# Reading a nanobody interface with a VOC domain-containing protein

A helical phenylalanine, with prolines and valines for company and charged residues nearby, marks this site on the target, a VOC domain-containing protein. The structures and effects described here come from computation, so they are plausible predictions that no measurement has checked.

Target sequence: MDVLSSRVLLRTADPVRSQAFYRDVLGLAVYREFGPPEHPGVVFFLGNGLLEVSGGGSTPPRGLALWVQVRDLAAEVARLAEAGVPVVEEPRRQPWGLLEAVLADPDGVQLVLVEVPADHPLRRDQR

Starting nanobody: QLQLVESGGGLVQAGGSMRLSCAASGFSDLVAVGWHRQAPGKQRELVAKIWANYIKYDDSVKGRFTISRDNTKNTVYLQMNSLKVEDTAVYYCAAYKAKAGIATHYWGQGTQVTVSS

Predicted complex (target, then binder):
């Protein structure tokens, strides 16, 4: 399979609320909008990937989470918690060496926020 | 701008009940709305907060106070039961709105709650 592109599709019962969360609370940039103007789908940049948020769902899928690498985990978690976003798991270093926290979007979709520590093998600037 | 209007405060006997209301033009489930209180000579403290379907209470009010939201009326309520003299304070409605990754706080003017023994 020669994969030319990919995108995560989030179908929600309340697309206006979900779109506002990713745009205004997380601060993600919009790649594009599509569909009927009264009920548009919205595609967000999610780092090097894309997240599409549109209607047609009723409950979040079990066992699926968005893995989101950020520059400063403690700062992002503090900001989001102040804004009311639930912190499911507080920031901590995992056995695999990454700093991680778990938050949730308004529909209960899990957000795994990640910081790669400066001393971790995945950092290109470890020199 | 989000504007907050509190109502429902007053005088009540210990063991009594009271319901506070906070109305806002421009409420959404993504605006975290909470109640804070400030007793004389003390710092303002969180009482309860609601965001989407998530609720948080201060330990001192768990089981006695209930926060709820009516989206059709753009109103958040604080039902206060089994009131104690220690609950005497000015109660502030507060909202917390994030946009473009920046959070902004909005405060009401406060309503006095006085619990007499």
């Amino acid at each position: 399979m020669d994969v030319l592109s990919s995108r995560v599709l989030l179908r929600t019962a309340d697309p206006v609320r979900s779109q506002a969360f990713y745009r205004d609370v997380l601060g993600l940039a919009v790649y594009r909008e599509f569909g009927p103007p009264e009920h548009p789908g919205v595609v967000f940049f999610l780092g090097n990937g894309l997240l599409e948020v549109s209607g047609g769902g009723s409950t979040p899928p079990r066992g699926l989470a968005l893995w989101v690498q950020v520059r400063d985990l403690a700062a992002e978690v503090a900001r989001l918690a102040e804004a009311g976003v639930p912190v499911v798991e507080e920031p901590r270093r995992q056995p695999w060496g990454l700093l991680e926290a778990v938050l949730a979007d308004p529909d209960g979709v899990q957000l795994v926020l990640v910081e790669v520590p400066a001393d971790h093998p995945l950092r290109r600037d470890q020199r | 701008q989000l504007q907050l209007v509190e109502s429902g405060g007053g005088l009540v006997q210990a063991g009594g009940s009271m319901r506070l209301s906070c109305a806002a033009s421009g409420f959404s489930d993504l605006v975290a709305v909470g109640w804070h209180r400030q007793a004389p000579g003390k710092q303002r403290e969180l009482v309860a907060k609601i965001w989407a379907n998530y609720i948080k209470y201060d330990d001192s009010v768990k089981g006695r106070f209930t926060i709820s939201r009516d989206n059709t009326k753009n109103t958040v309520y604080l039902q206060m039961n089994s009131l104690k003299v220690e609950d005497t304070a000015v109660y502030y409605c507060a909202a917390y709105k994030a946009k473009a990754g920046i959070a902004t706080h909005y405060w009401g003017q406060g309503t006095q709650v006085t619990v007499s023994s």

Numbering runs sequentially along each chain, without an antibody scheme. That phenylalanine, target Phe21, met the nanobody's Leu30 and Trp51, while CDR3 reached the target helices bearing Asp24 and Glu82. Each round made one edit to the reference, the best nanobody so far.

## Round 1: Gly101→Ser

Gly101→Ser, in CDR3, lowered predicted affinity. The glycine backbone had hydrogen-bonded to the target's Asp24 backbone and to Arg79. The variant could not be placed reliably, so I can only infer that this close approach left little room for a side chain.

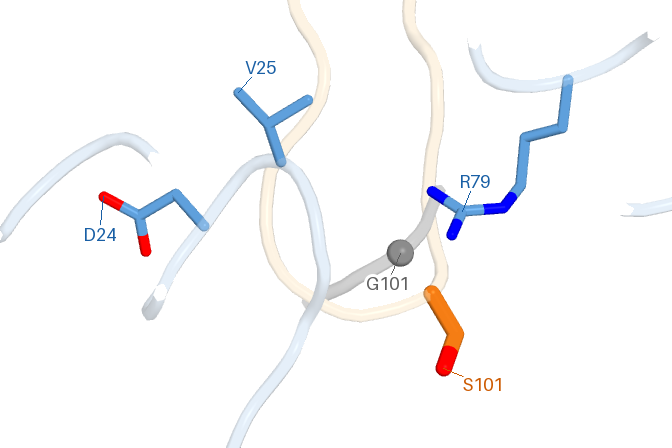
Gly101→Ser overlaid on the reference pose, with the old residue gray, the new one orange, and target Asp24, Val25 and Arg79 blue. The close-ups each come from a single predicted structure, whose polar contacts are dashed; the description keeps to bonds found in a majority of the models.

## Round 2: Asp29→Asn

In CDR1, Asp29→Asn was predicted to destabilize the complex severely. Aspartate had formed a salt bridge with target Arg17, and the variant's position was uncertain. Asparagine has nearly the same shape but is neutral, which points to the lost charge.

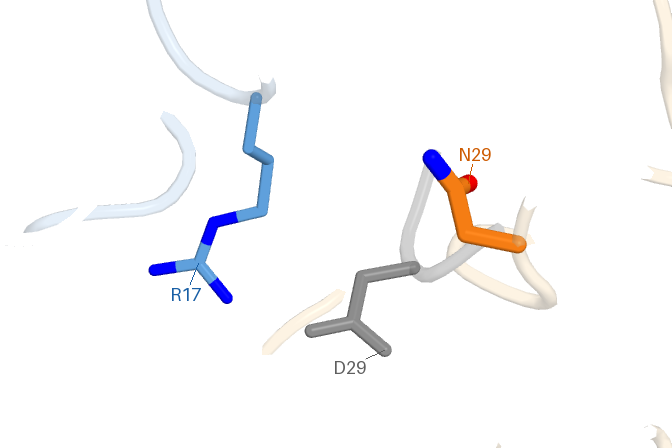
Asp29→Asn superposed on the reference pose beside target Arg17.

## Round 3: Ala98→Lys

Predicted affinity decreased sharply with Ala98→Lys in CDR3. The alanine methyl had rested against target Val25. No dependable arrangement emerged for lysine, whose long, charged side chain probably suited that nonpolar spot poorly.

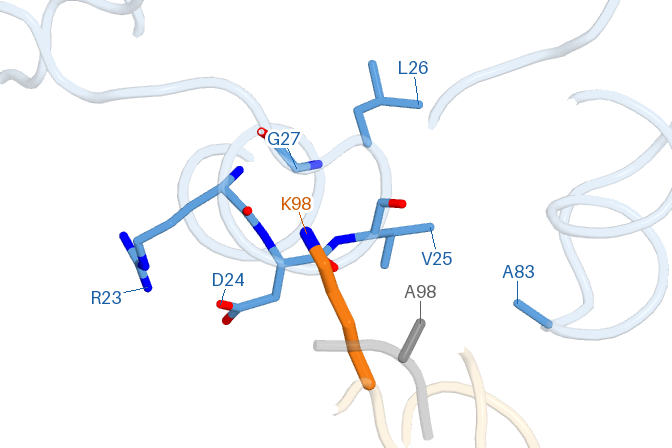
Ala98→Lys overlaid on the reference pose near target Asp24, Val25 and Ala83.

## Round 4: Tyr96→Asp

Tyr96→Asp, also in CDR3, gave much lower predicted affinity. Tyrosine had touched target Ala83, whereas the variant had no convincing placement. A carboxylate there may have been repelled by neighbouring target Glu82.

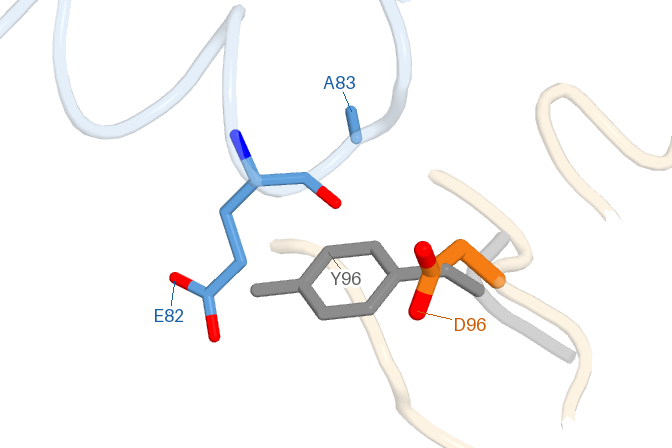
Tyr96→Asp on the reference pose, with target Glu82 and Ala83.

## Round 5: Ala100→Arg

The CDR3 edit Ala100→Arg was predicted to stabilize the complex greatly, and this variant became the reference. Arginine kept alanine's backbone-to-backbone hydrogen bond with target Asp24, and its backbone now also bonded to the Asp24 side chain. Elsewhere, binder Trp51 gained a hydrogen bond to the backbone of target Ala83. Positive charge near Asp24 plausibly helped, although no salt bridge appeared.

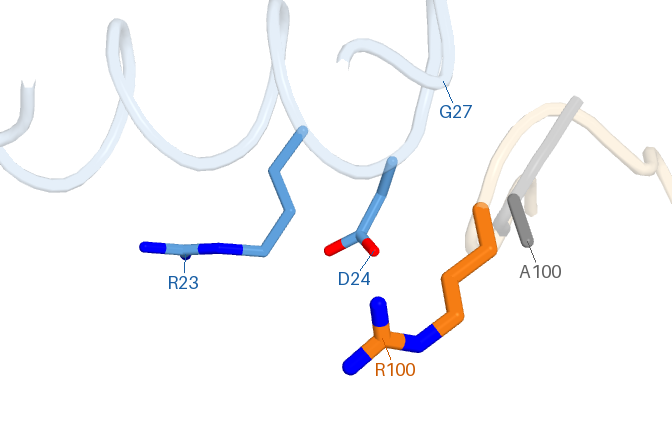
Ala100→Arg beside target Arg23, Asp24 and Gly27.

## Round 6: Tyr96→Val

With Tyr96→Val, predicted affinity increased, and the edit was carried forward. In the reference, tyrosine now lay against target Glu82; valine touched Ala83 instead. A compact hydrocarbon may simply have matched that alanine's methyl group well.

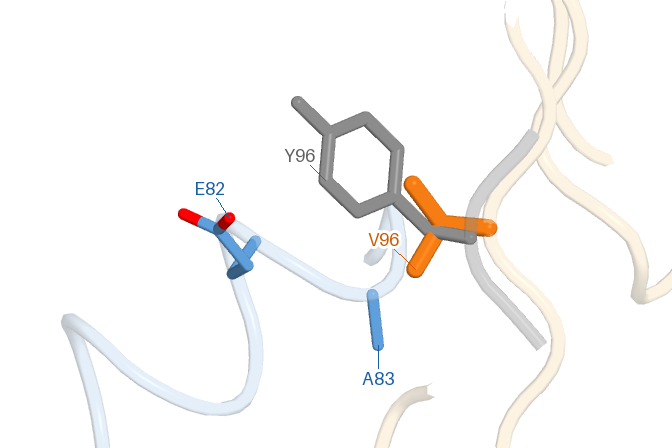
Tyr96→Val next to target Glu82 and Ala83.

## Round 7: Val96→Leu

Val96→Leu decreased predicted affinity steeply. Valine's contact with target Ala83 gave way to a complex with no trustworthy geometry. Size alone is a poor explanation, since the larger tyrosine had been accommodated; leucine's different branching may have mattered.

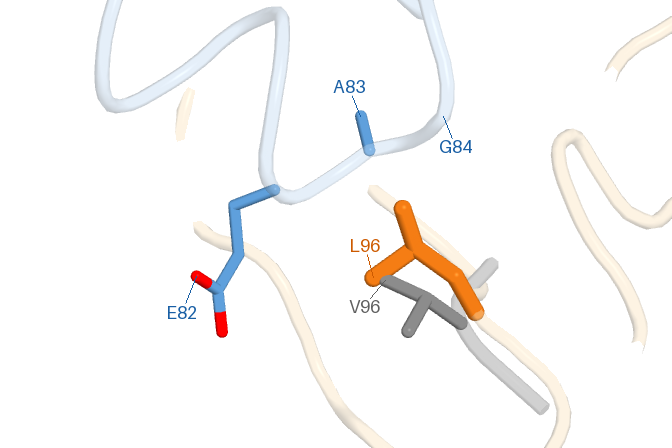
Val96→Leu superposed on the reference pose by target Glu82, Ala83 and Gly84.

## Round 8: Ala98→Tyr

Predicted affinity was far lower after Ala98→Tyr. Tyrosine retained the contact with target Val25, reached Ala83 and hydrogen-bonded to the Arg79 backbone, while binder Lys49 picked up target Ala81 and Gly84. Binder Gly101, however, lost its bond to Arg79. Taken with the lysine result, this suggests that bulk here disturbed the loop's seating, whatever contacts it added.

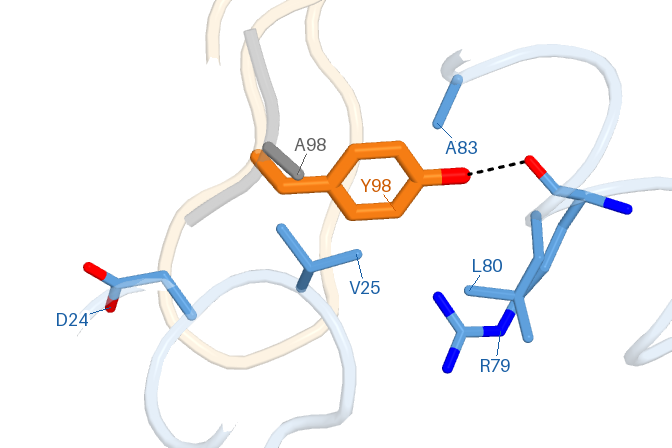
Ala98→Tyr among target Val25, Arg79 and Ala83.

## Round 9: Trp51→Tyr

Trp51→Tyr, in CDR2, was predicted to destabilize the complex substantially. The indole had spanned target Phe21, Gly84, Val85, Pro86, Asp105 and Pro106. Tyrosine covered the same surface except Asp105, and binder Tyr54 lost its hydrogen bond to that residue's backbone. The broader ring probably both filled the patch and helped position Tyr54.

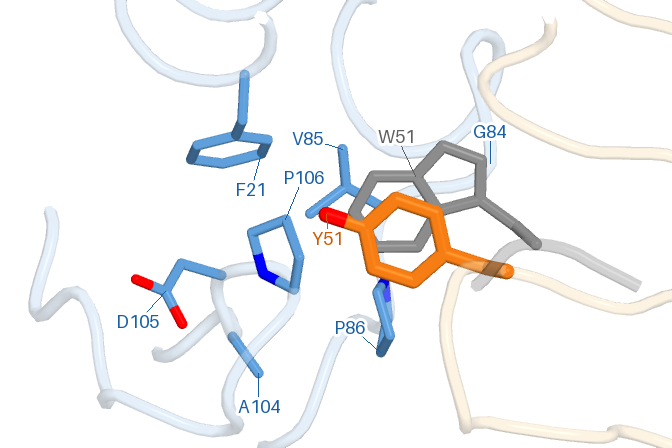
Trp51→Tyr with target Phe21, Pro86, Asp105 and Pro106.

## Round 10: Gly101→Phe

A large decrease in predicted affinity followed Gly101→Phe. Glycine had brought its backbone up to target Asp24 and Arg79, but the variant's binding mode was unresolved. As with serine, crowding or the loss of glycine's backbone freedom seems a likely cause.

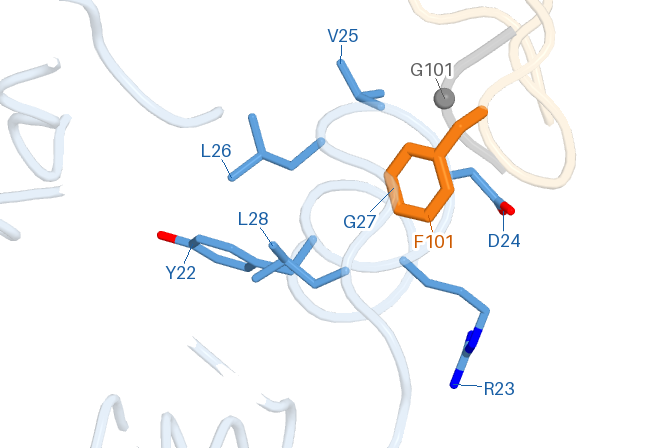
Gly101→Phe overlaid on the reference pose along target Tyr22 to Leu28.

## Round 11: Leu30→Phe

Back in CDR1, Leu30→Phe left predicted affinity much lower. Leucine had nestled among target Arg17, Ala20, Phe21 and Pro106; phenylalanine made no persistent contact. The binder's Asp29 salt bridge and Tyr54 hydrogen bond vanished, while its Ala52 and Ala103 met target Arg17 and Ala83, respectively. Apparently the ring did not fit and the nanobody shifted.

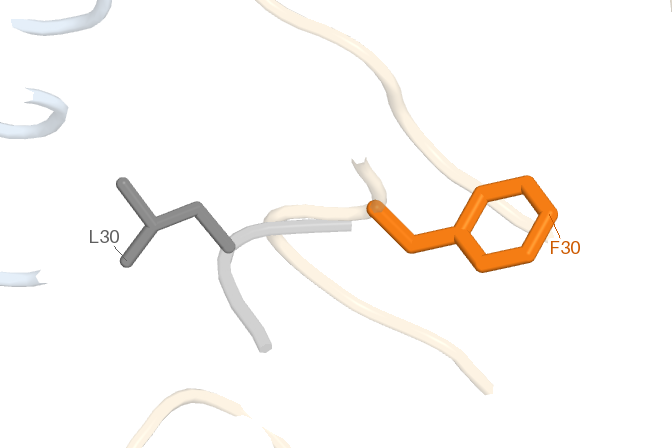
Leu30→Phe with the old binder laid onto the new pose, and no target residue near enough to draw.

## Round 12: Leu30→Asn

Leu30→Asn was predicted to destabilize the complex. Asparagine still touched target Phe21 and hydrogen-bonded to the Arg17 backbone, but gave up leucine's contacts with Ala20 and Pro106. The polar bond seemingly did not repay the lost hydrophobic packing.

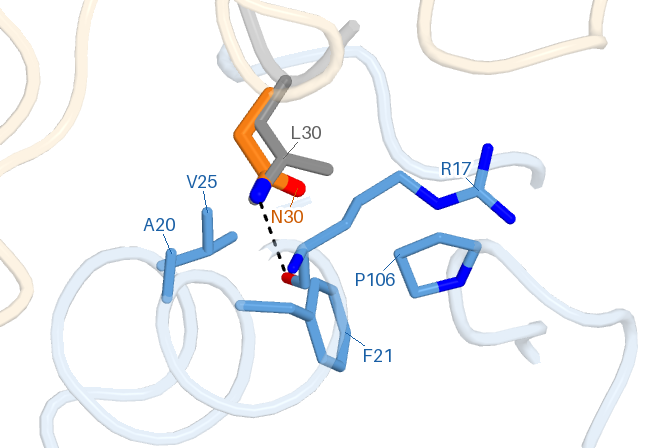
Leu30→Asn amid target Arg17, Ala20, Phe21 and Pro106.

## Round 13: Leu30→Pro

Predicted affinity decreased greatly with Leu30→Pro. Proline stayed against target Ala20 and Phe21 but missed Arg17 and Pro106, and binder Asp29 lost its salt bridge. Shorter reach and a constrained backbone could account for these losses.

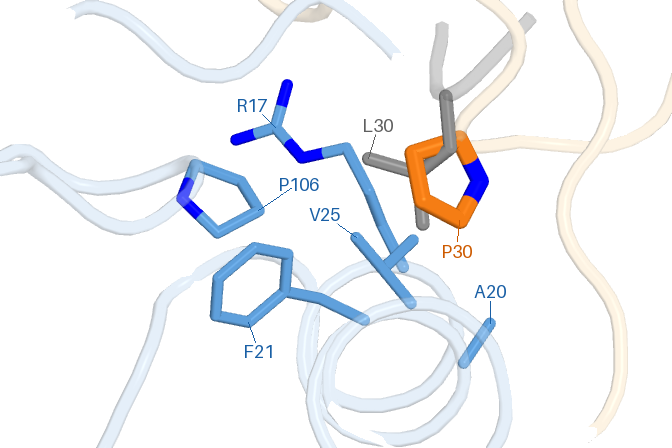
Leu30→Pro with target Arg17, Ala20, Phe21 and Pro106.

## Round 14: Arg100→Thr

Arg100→Thr brought far lower predicted affinity. Threonine preserved the backbone pairing with target Asp24 but lost the bond to its side chain, returning to the pattern seen with alanine. Removing the positive charge may have added to the cost.

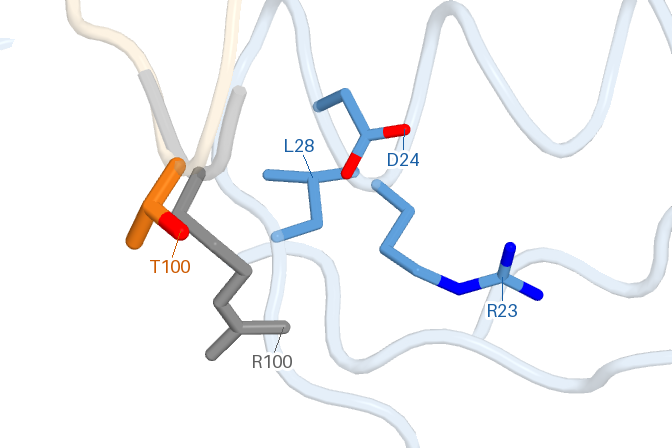
Arg100→Thr near target Arg23, Asp24 and Leu28.

## Round 15: Arg100→Glu

The charge reversal Arg100→Glu was predicted to destabilize the complex strongly. Where arginine's backbone had bonded to target Asp24, glutamate yielded no credible docking. Repulsion between carboxylates would fit the preference for arginine over the neutral residues tried here.

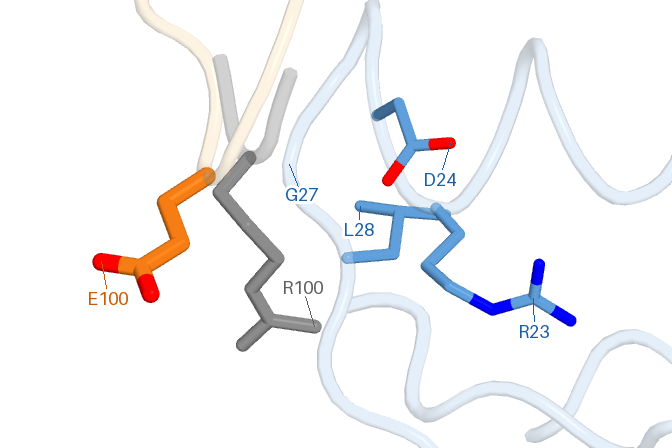
Arg100→Glu beside target Arg23, Asp24, Gly27 and Leu28.

## Round 16: Ala103→Leu

Predicted affinity was higher with Ala103→Leu in CDR3, and this variant became the reference. Alanine had made no lasting contact, whereas leucine lay against target Arg79, Glu82 and Ala83. It probably bridged a gap to that helix, where even the charged residues offer nonpolar stems.

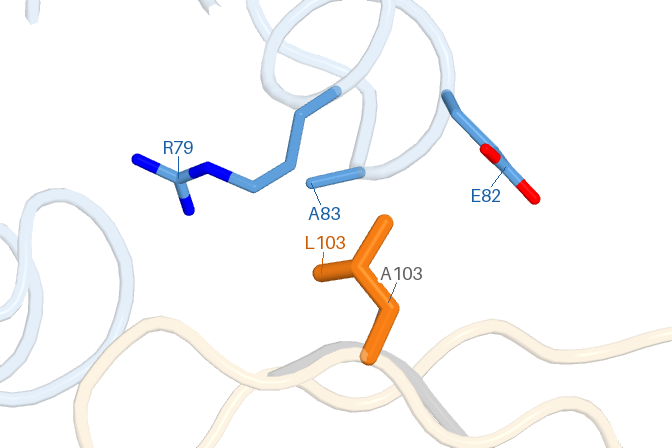
Ala103→Leu alongside target Arg79, Glu82 and Ala83.

## Round 17: Tyr54→Gly

Tyr54→Gly, in CDR2, sharply lowered predicted affinity. Tyrosine had leaned on target Pro86 and Pro106 and hydrogen-bonded to the Asp105 backbone. The variant could not be positioned with confidence, presumably because glycine offers neither a ring for the prolines nor a hydroxyl.

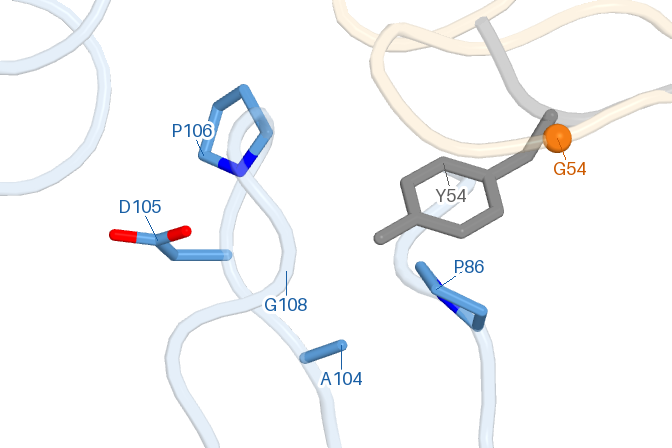
Tyr54→Gly overlaid on the reference pose by target Pro86, Asp105 and Pro106.

## The design with Tyr96→Val, Ala100→Arg and Ala103→Leu

The round 16 variant ranked highest in the series, with predicted affinity far above the start. All its edits lay in CDR3.

Its sequence: QLQLVESGGGLVQAGGSMRLSCAASGFSDLVAVGWHRQAPGKQRELVAKIWANYIKYDDSVKGRFTISRDNTKNTVYLQMNSLKVEDTAVYYCAAVKAKRGILTHYWGQGTQVTVSS

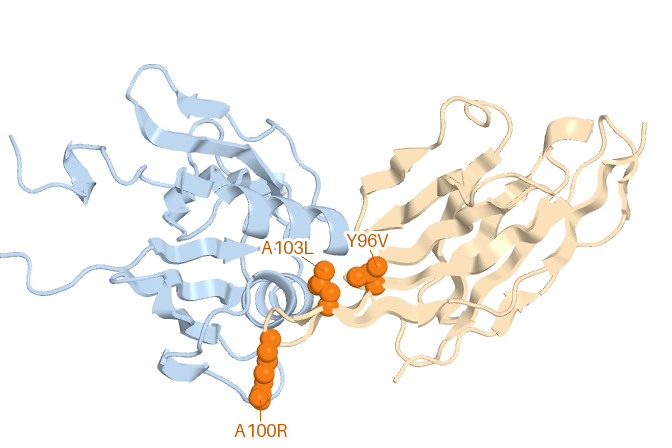
The whole complex, target pale blue and binder pale orange, with binder Val96, Arg100 and Leu103 as orange spheres.

Over the target's Phe21, Pro86 and Pro106, the predictions favored closely fitted hydrophobic and aromatic side chains: leucine at binder position 30, tryptophan at 51 and tyrosine at 54. Around that patch they favored complementary charge, with binder Asp29 paired with target Arg17 and binder Arg100 near target Asp24.

In CDR3, they favored small Ala98 and Gly101 where the loop approached the target closely, and a longer nonpolar residue at 103 to reach the helix, where binder His105, never varied, hydrogen-bonded to target Glu82. Valine was preferred at 96, although it kept no steady contact in the final design, so its role remained uncertain.

The changes to avoid, by these predictions, were added bulk at 98 or 101, acids at 96 or 100, loss of charge at 29 or 100, smaller side chains at 51 or 54, and an aromatic, polar or proline replacement for Leu30.